Target, barstar (barnase inhibitor) from Comamonadaceae, possibly a single domain of the protein: MPITGPQYLIELHGVRDMDAFTSAFNTGLINAAGGHWGGNWDAFNDYLSWPAEDSYTLILDGWTSCNALGERDLAIFEGILASNPHVLVRLT

Starting design, an 85-residue minibinder: SRRALERRAERLRERLSGELTEESARENASMFRDILESYAAAGLIPEALAEELRAKVEEAAGAEPGIIKNELKRFLRKIERAAAQ

The predicted pose of the binder on its target:
């Protein structure tokens, strides 16, 4: 079933390092919201609230093939998503 | 004045820049409510937005401090955008 409502697509197929991960988020979300993410996690947390929509779906396309994040960065990323309940995450 | 309200909002944003305790999260939510009502009373934001944010801050007040922090920052951004119109 397609997701209805506001959506942002993050293309993560074959993304293997932090630079590519950062680029995917800039392309799919942060540039459109008026920002530019350089890889700082506090800034990433802030950018999740930059879109004007009251809530939205973040589609992580290709998540299972993405190995860009080490264990520590993955825990930080997941913790940030959990602390922003207006962002609904879908793994595809 | 608008500038005085903007300075109060900036101070709250600074307080939200670090980790919050349960106590500071409650204090910051209270400070946000005061700022929200002052913007509404000054006519700087639509009443519909003020009603929305009153409800949202009460809903967020029961969450963990990390969620309260992020929600208050998001709500301040909504006020800022609306007041800039």

The site on the target combines helical residues (Asn45, Asp46, Ser49, Trp50, Ala82 and Ser83) with two loop stretches, Pro51 to Asp54 and Asn84 to His86. The binder meets it mainly with helix 4, which presents Ile67, Asn70, Lys73, Arg74, Arg77, Lys78 and Arg81, while helix 3 brings Glu52 and Lys56 up to the target's Asp54. All structures and effects on binding described here are computed, so they are plausible estimates and not measurements.

Each variant is built on the best design so far, called the baseline, and is compared with it. Edits always refer to binder residues.

Arg74Met is predicted to destabilize the complex severely. In the starting design this helix 4 arginine lies against the target's Ser49 and His86, forms a salt bridge with Asp54 and hydrogen bonds to the backbone of the same residue. Methionine keeps a long, flexible side chain but has neither a charge nor a hydrogen bond donor, and the variant cannot be placed reliably on the target. The arginine's polar tip probably matters here, so Arg74 stays.

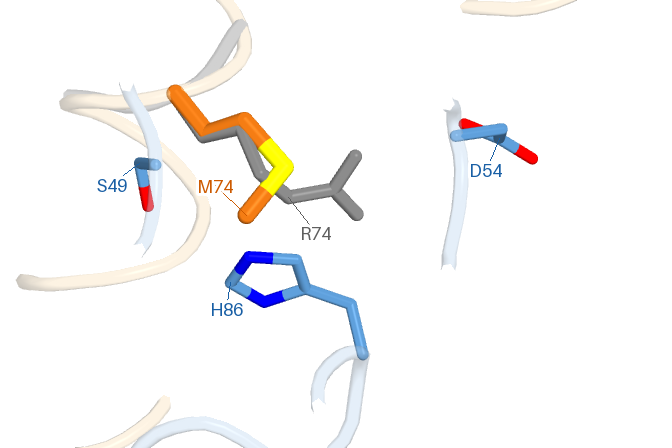
Arg74Met, laid onto the baseline pose near the target's Ser49, Asp54 and His86; in the close-ups the old side chain is gray, the new one orange and target residues blue. Throughout, dashed lines are the polar contacts of just the one model drawn; the text counts only contacts that most of the models share.

Ile67Met + Arg77Lys is predicted to bind much worse. Both positions are on helix 4, where Ile67 rests on the target's Ser83 and Pro85 and Arg77 lies against Trp50. The edits look conservative, but one trades a compact, branched side chain for a longer, floppier one, and the other removes a flat guanidinium group that can lie along an aromatic ring. No dependable binding mode emerges, and the loss cannot be assigned to either edit. Neither is kept.

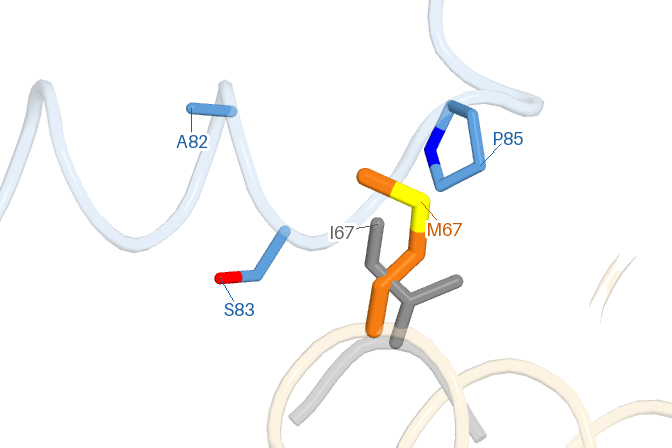
Ile67Met, with the target's Ala82, Ser83 and Pro85.

Glu71Thr is predicted to be neutral. Glu71, on helix 4, only grazes the target's His86, and the shorter threonine makes no lasting contact with the target. The binder's Arg74 gains a hydrogen bond to His86, without a clear overall benefit. Position 71 seems to be peripheral, and the baseline keeps its glutamate.

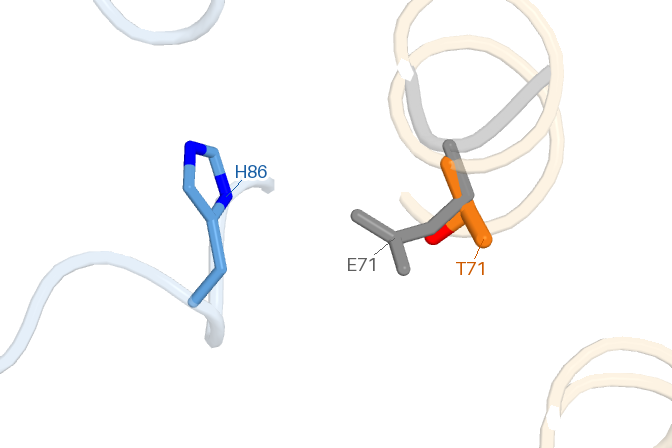
Glu71Thr, beside the target's His86.

Arg77Ile is predicted to be advantageous. The arginine lies against the target's Trp50 without forming a salt bridge, whereas isoleucine sits against the neighboring Ser49. A plausible reading is that this spot on helix 4 needs nonpolar contact more than charge, which a compact aliphatic side chain supplies with less flexibility to lose on binding. Ile77 enters the baseline.

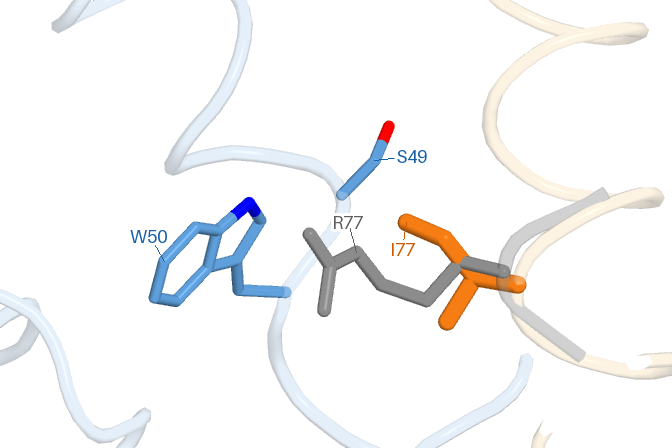
Arg77Ile, with the target's Ser49 and Trp50.

Glu52Lys is predicted to stabilize the complex. On helix 3, Glu52 holds a negative charge close to the target's Asp54, and lysine turns that repulsion into a salt bridge. The surrounding contacts rearrange as well: the binder's Lys56 and Arg74 lose their salt bridges to Asp54, while Lys78 gains a hydrogen bond to the backbone of the target's Ala52. Since salt bridges are exchanged and not simply added, relief of the like-charge pairing may be a good part of the gain. The baseline now carries Lys52 and Ile77.

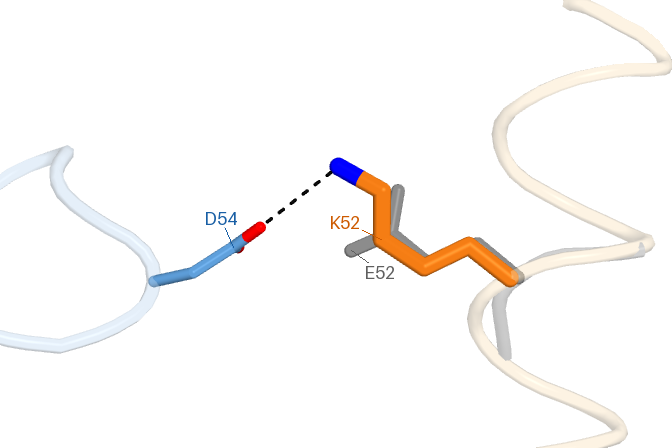
Glu52Lys, next to the target's Asp54.

Ala55Ser is predicted to be harmless, though no improvement. Position 55 is on helix 3, close in sequence to the lysines near the interface, but neither alanine nor serine stays in contact with the target. The added hydroxyl finds no partner there, which fits the lack of change, and Ala55 remains.

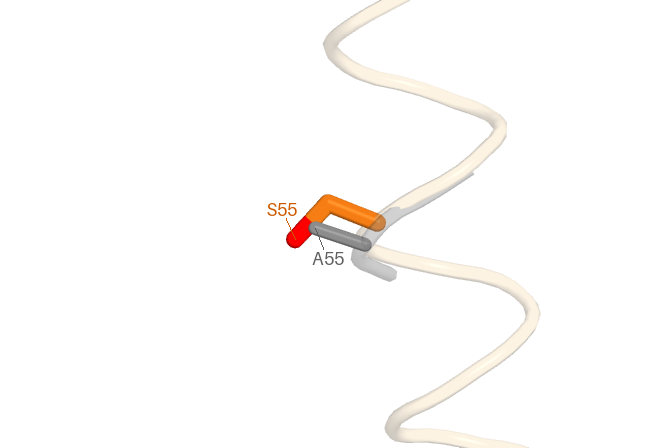
Ala55Ser, with no target residue close enough to be drawn.

Lys52Phe + Glu71Gln is predicted to be highly damaging. Phenylalanine on helix 3 still touches the target's Asp54, but it sets a nonpolar ring against a carboxylate where there was a salt bridge. On helix 4, Glu71 just brushes the target's Pro85 and His86, and glutamine forms a hydrogen bond to His86. That new bond is not enough to carry the variant. Position 52 is the likelier culprit, given that threonine at 71 made little difference, but these two edits are not tested separately. Both are dropped.

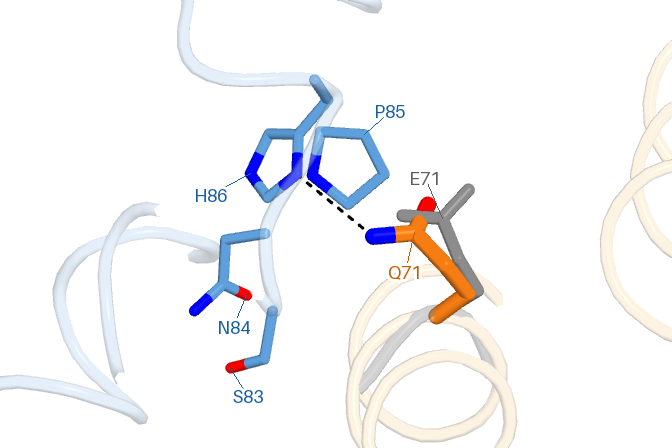
Glu71Gln, with the target's Ser83, Asn84, Pro85 and His86.

Arg74Met, this time on the baseline with Lys52 and Ile77, is again predicted to be strongly deleterious. Here Arg74 has no salt bridge to the target's Asp54, yet it still hydrogen bonds to that residue's backbone and lies against Ser49 and His86. With methionine the binder finds no reliable placement. The arginine's value therefore appears to go beyond the salt bridge, probably to its backbone hydrogen bond and its fit against Ser49 and His86.

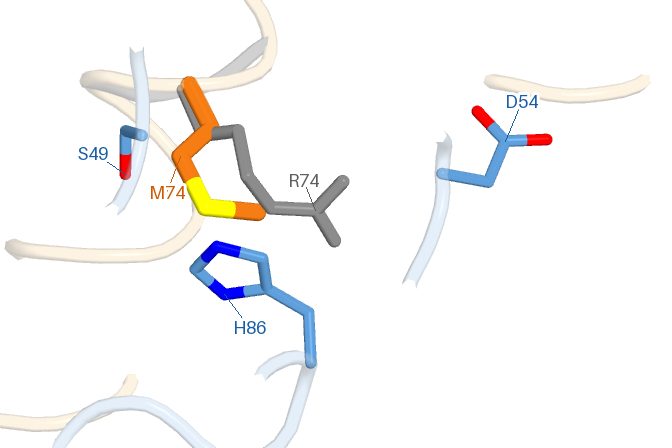
Arg74Met, laid onto the baseline pose with the target's Ser49, Asp54 and His86.

Arg74Gln is also predicted to bind far worse. Unlike methionine, glutamine can donate hydrogen bonds, but it is shorter than arginine and uncharged. It may be unable to reach the backbone of the target's Asp54 while also covering Ser49 and His86, and the arrangement of the complex becomes uncertain. Polarity alone does not seem sufficient, and Arg74 is retained.

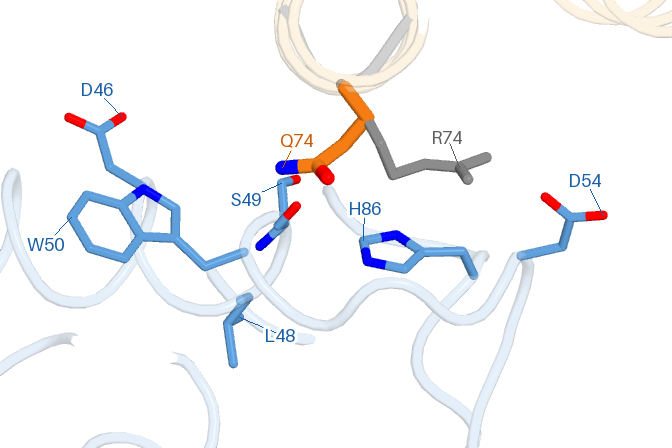
Arg74Gln, laid onto the baseline pose among the target's Asp46, Leu48, Ser49, Trp50, Asp54 and His86.

Ile67Asp + Asn70Leu is predicted to be very harmful. These residues lie about a turn apart on helix 4. Ile67 covers the target's Ser83 and Pro85, while Asn70 hydrogen bonds to Asn45 and to both the side chain and backbone of Ser83, and touches Asn84. The edits invert the chemistry at both spots, putting a charge by the proline ring and a hydrocarbon among polar partners. Either could explain why no trustworthy binding mode is found, and the baseline is unchanged.

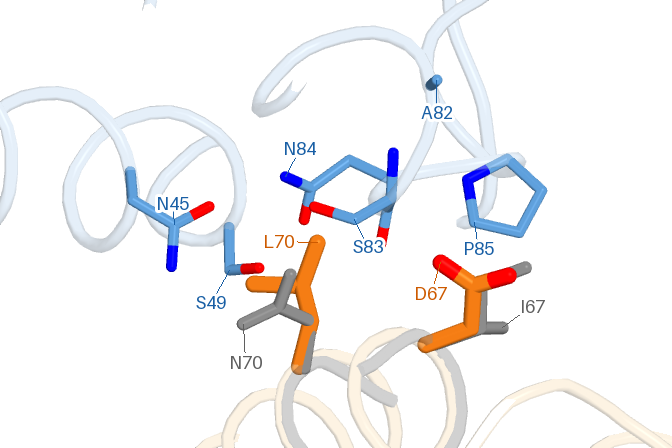
Ile67Asp + Asn70Leu, laid onto the baseline pose with the target's Asn45, Ser49, Ala82, Ser83, Asn84 and Pro85.

Ile67Val + Ile77Leu is predicted to be beneficial. Valine is one carbon smaller than isoleucine but keeps its branching and its contacts with the target's Ser83 and Pro85. Further along helix 4, leucine shifts the contact at position 77 from the target's Ser49 back to Trp50, whose indole ring is a natural partner for an aliphatic side chain. That may be the source of the gain, although the result belongs to the pair. Both edits join Lys52 in the baseline.

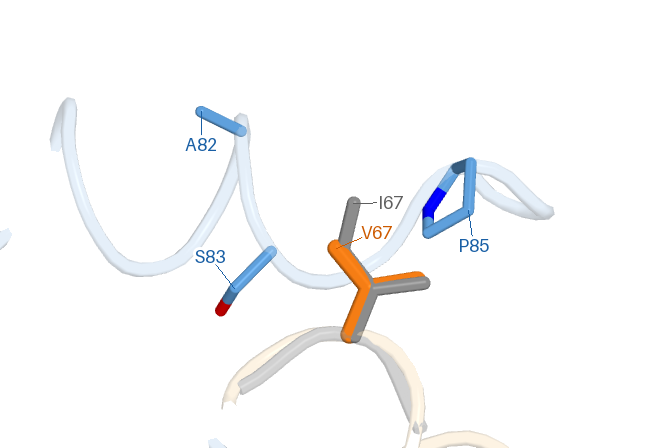
Ile67Val, with the target's Ala82, Ser83 and Pro85.

Lys56Asn + Arg74Glu is predicted to destabilize the complex. In this baseline Lys56, on helix 3, has only a glancing contact with the target's Asp54. Arg74 lies against Ser49 and His86 and hydrogen bonds to both His86 and the Asp54 backbone. Neither replacement holds a contact with the target, and the binder adopts a different pose. Reversing the charge at 74 beside an acidic loop is the more likely cause, but a contribution from Asn56 cannot be excluded. The variant is set aside.

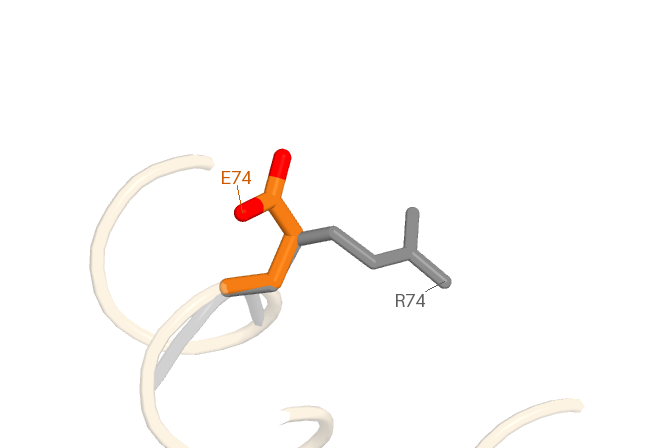
Arg74Glu, with the old binder laid onto the new pose and no target residue close enough to be drawn.

Val67Asn + Lys78Phe is predicted to bind much more poorly. Asparagine puts a polar amide where valine meets the target's Ser83 and Pro85. Phenylalanine, further along helix 4, can make neither the salt bridge from Lys78 to the target's Asp54 nor its hydrogen bond to the Ala52 backbone. The binder no longer settles into a credible position, and with both contacts disturbed at once, their shares of the loss are unknown. Val67 and Lys78 stay.

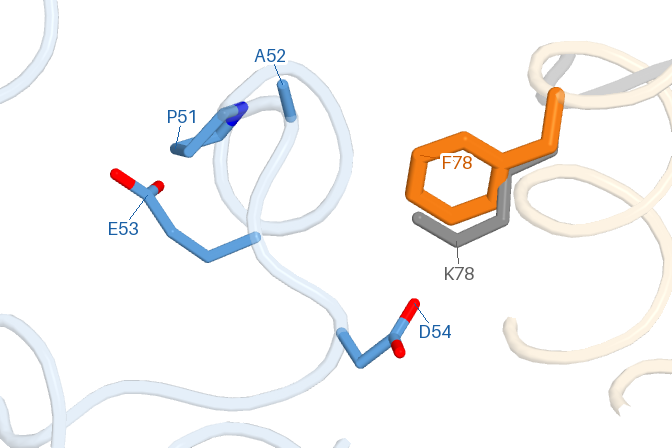
Lys78Phe, laid onto the baseline pose with the target's Pro51, Ala52, Glu53 and Asp54.

Lys78Ala on its own is predicted to be severely damaging. Alanine suits a helix and adds no bulk, so a clash is an unlikely reason for the absence of a well-defined complex. The simpler inference is that the binder depends on the lysine's amino group, which engages the target's Asp54 side chain and Ala52 backbone together. Losing that group could also be enough to account for the phenylalanine variant. The lysine is kept.

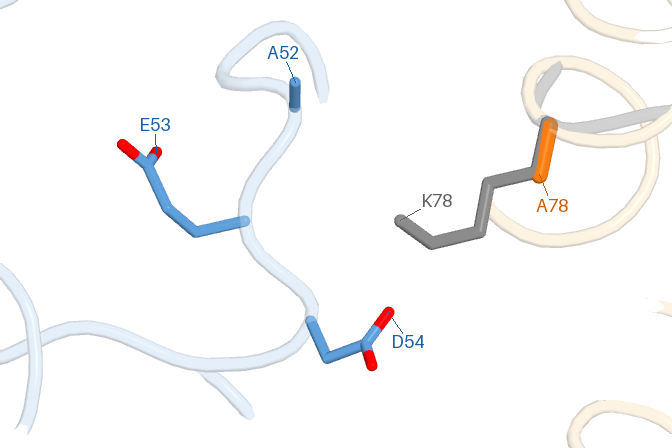
Lys78Ala, laid onto the baseline pose with the target's Ala52, Glu53 and Asp54.

Arg74Lys + Leu77Phe is predicted to destabilize the complex greatly. Lysine preserves the charge at 74 but lacks the broad guanidinium group with which arginine bonds to both the target's His86 and the Asp54 backbone. Phenylalanine could in principle stack on the target's Trp50, but it is bulkier and stiffer than the leucine resting there. No convincing placement results. The outcome agrees with the other substitutions at 74, though the ring at 77 may also be responsible, and neither edit is adopted.

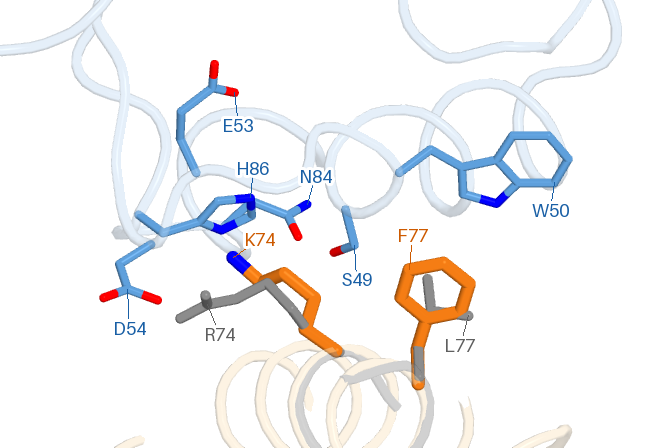
Arg74Lys + Leu77Phe, laid onto the baseline pose with the target's Ser49, Trp50, Glu53, Asp54, Asn84 and His86.

Asn70Arg is predicted to be strongly deleterious. The short amide of Asn70 can both donate and accept hydrogen bonds, and it links the target's Asn45 and Ser83 while lying against Asn84. Arginine is much longer and its side chain only donates, so it probably cannot reproduce this close network. The binder's position on the target becomes uncertain, and Asn70 stays.

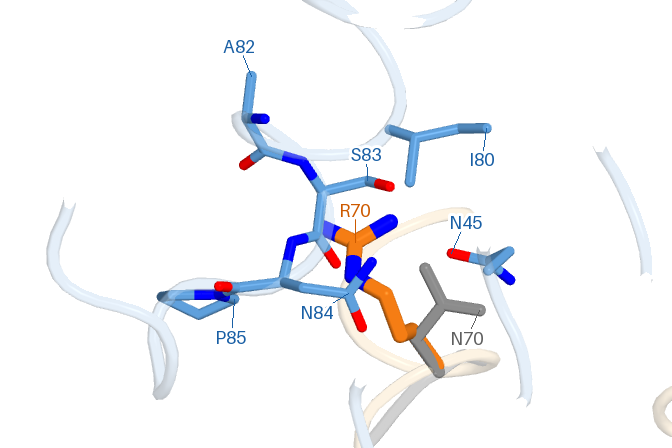
Asn70Arg, laid onto the baseline pose with the target's Asn45, Ile80, Ala82, Ser83, Asn84 and Pro85.

The best design overall differs from the start by Glu52Lys + Ile67Val + Arg77Leu. It is predicted to bind far better than the starting design, and its interface is modelled with confidence.

Final design: SRRALERRAERLRERLSGELTEESARENASMFRDILESYAAAGLIPEALAEKLRAKVEEAAGAEPGVIKNELKRFLLKIERAAAQ

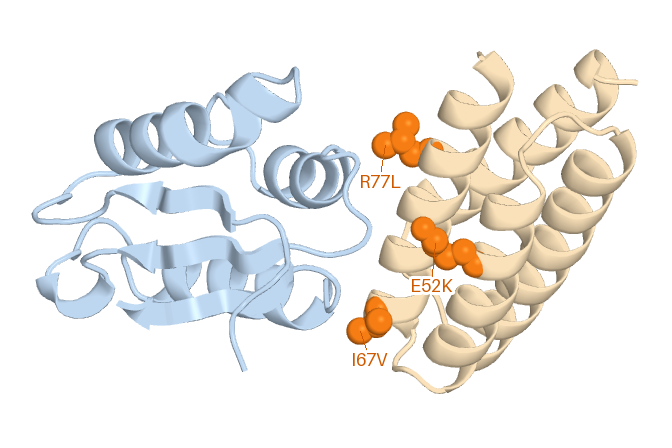
The whole final complex, with the target pale blue, the binder pale orange and the side chains that differ from the start as orange spheres.

For this target, the predictions favor a binder whose helix 4 combines specific polar contacts with modest nonpolar ones. Arginine at 74 reaches the target's Ser49, His86 and Asp54 backbone, asparagine at 70 bridges Asn45 and Ser83, and lysine at 78 engages Asp54 and the Ala52 backbone. Every variant that replaces one of these is predicted to bind worse. On helix 3, lysine is favored at 52, facing the target's Asp54. A small branched side chain such as valine suits position 67, over Ser83 and Pro85, and an aliphatic one such as leucine suits 77, against Trp50. The binder's Lys73 pairs with the target's Asp46 and its Arg81 bonds to the Trp50 backbone, although neither is tested by an edit. Positions 55 and 71 tolerate the small polar side chains tried there alone, without gain.

The predictions argue against placing acidic side chains near the target's Asp54, or replacing the basic residues at 52, 74 and 78 with uncharged ones. Polar or longer side chains at 67 and an aromatic ring at 77 also look unfavorable, but that evidence is weaker because each appears only alongside another edit.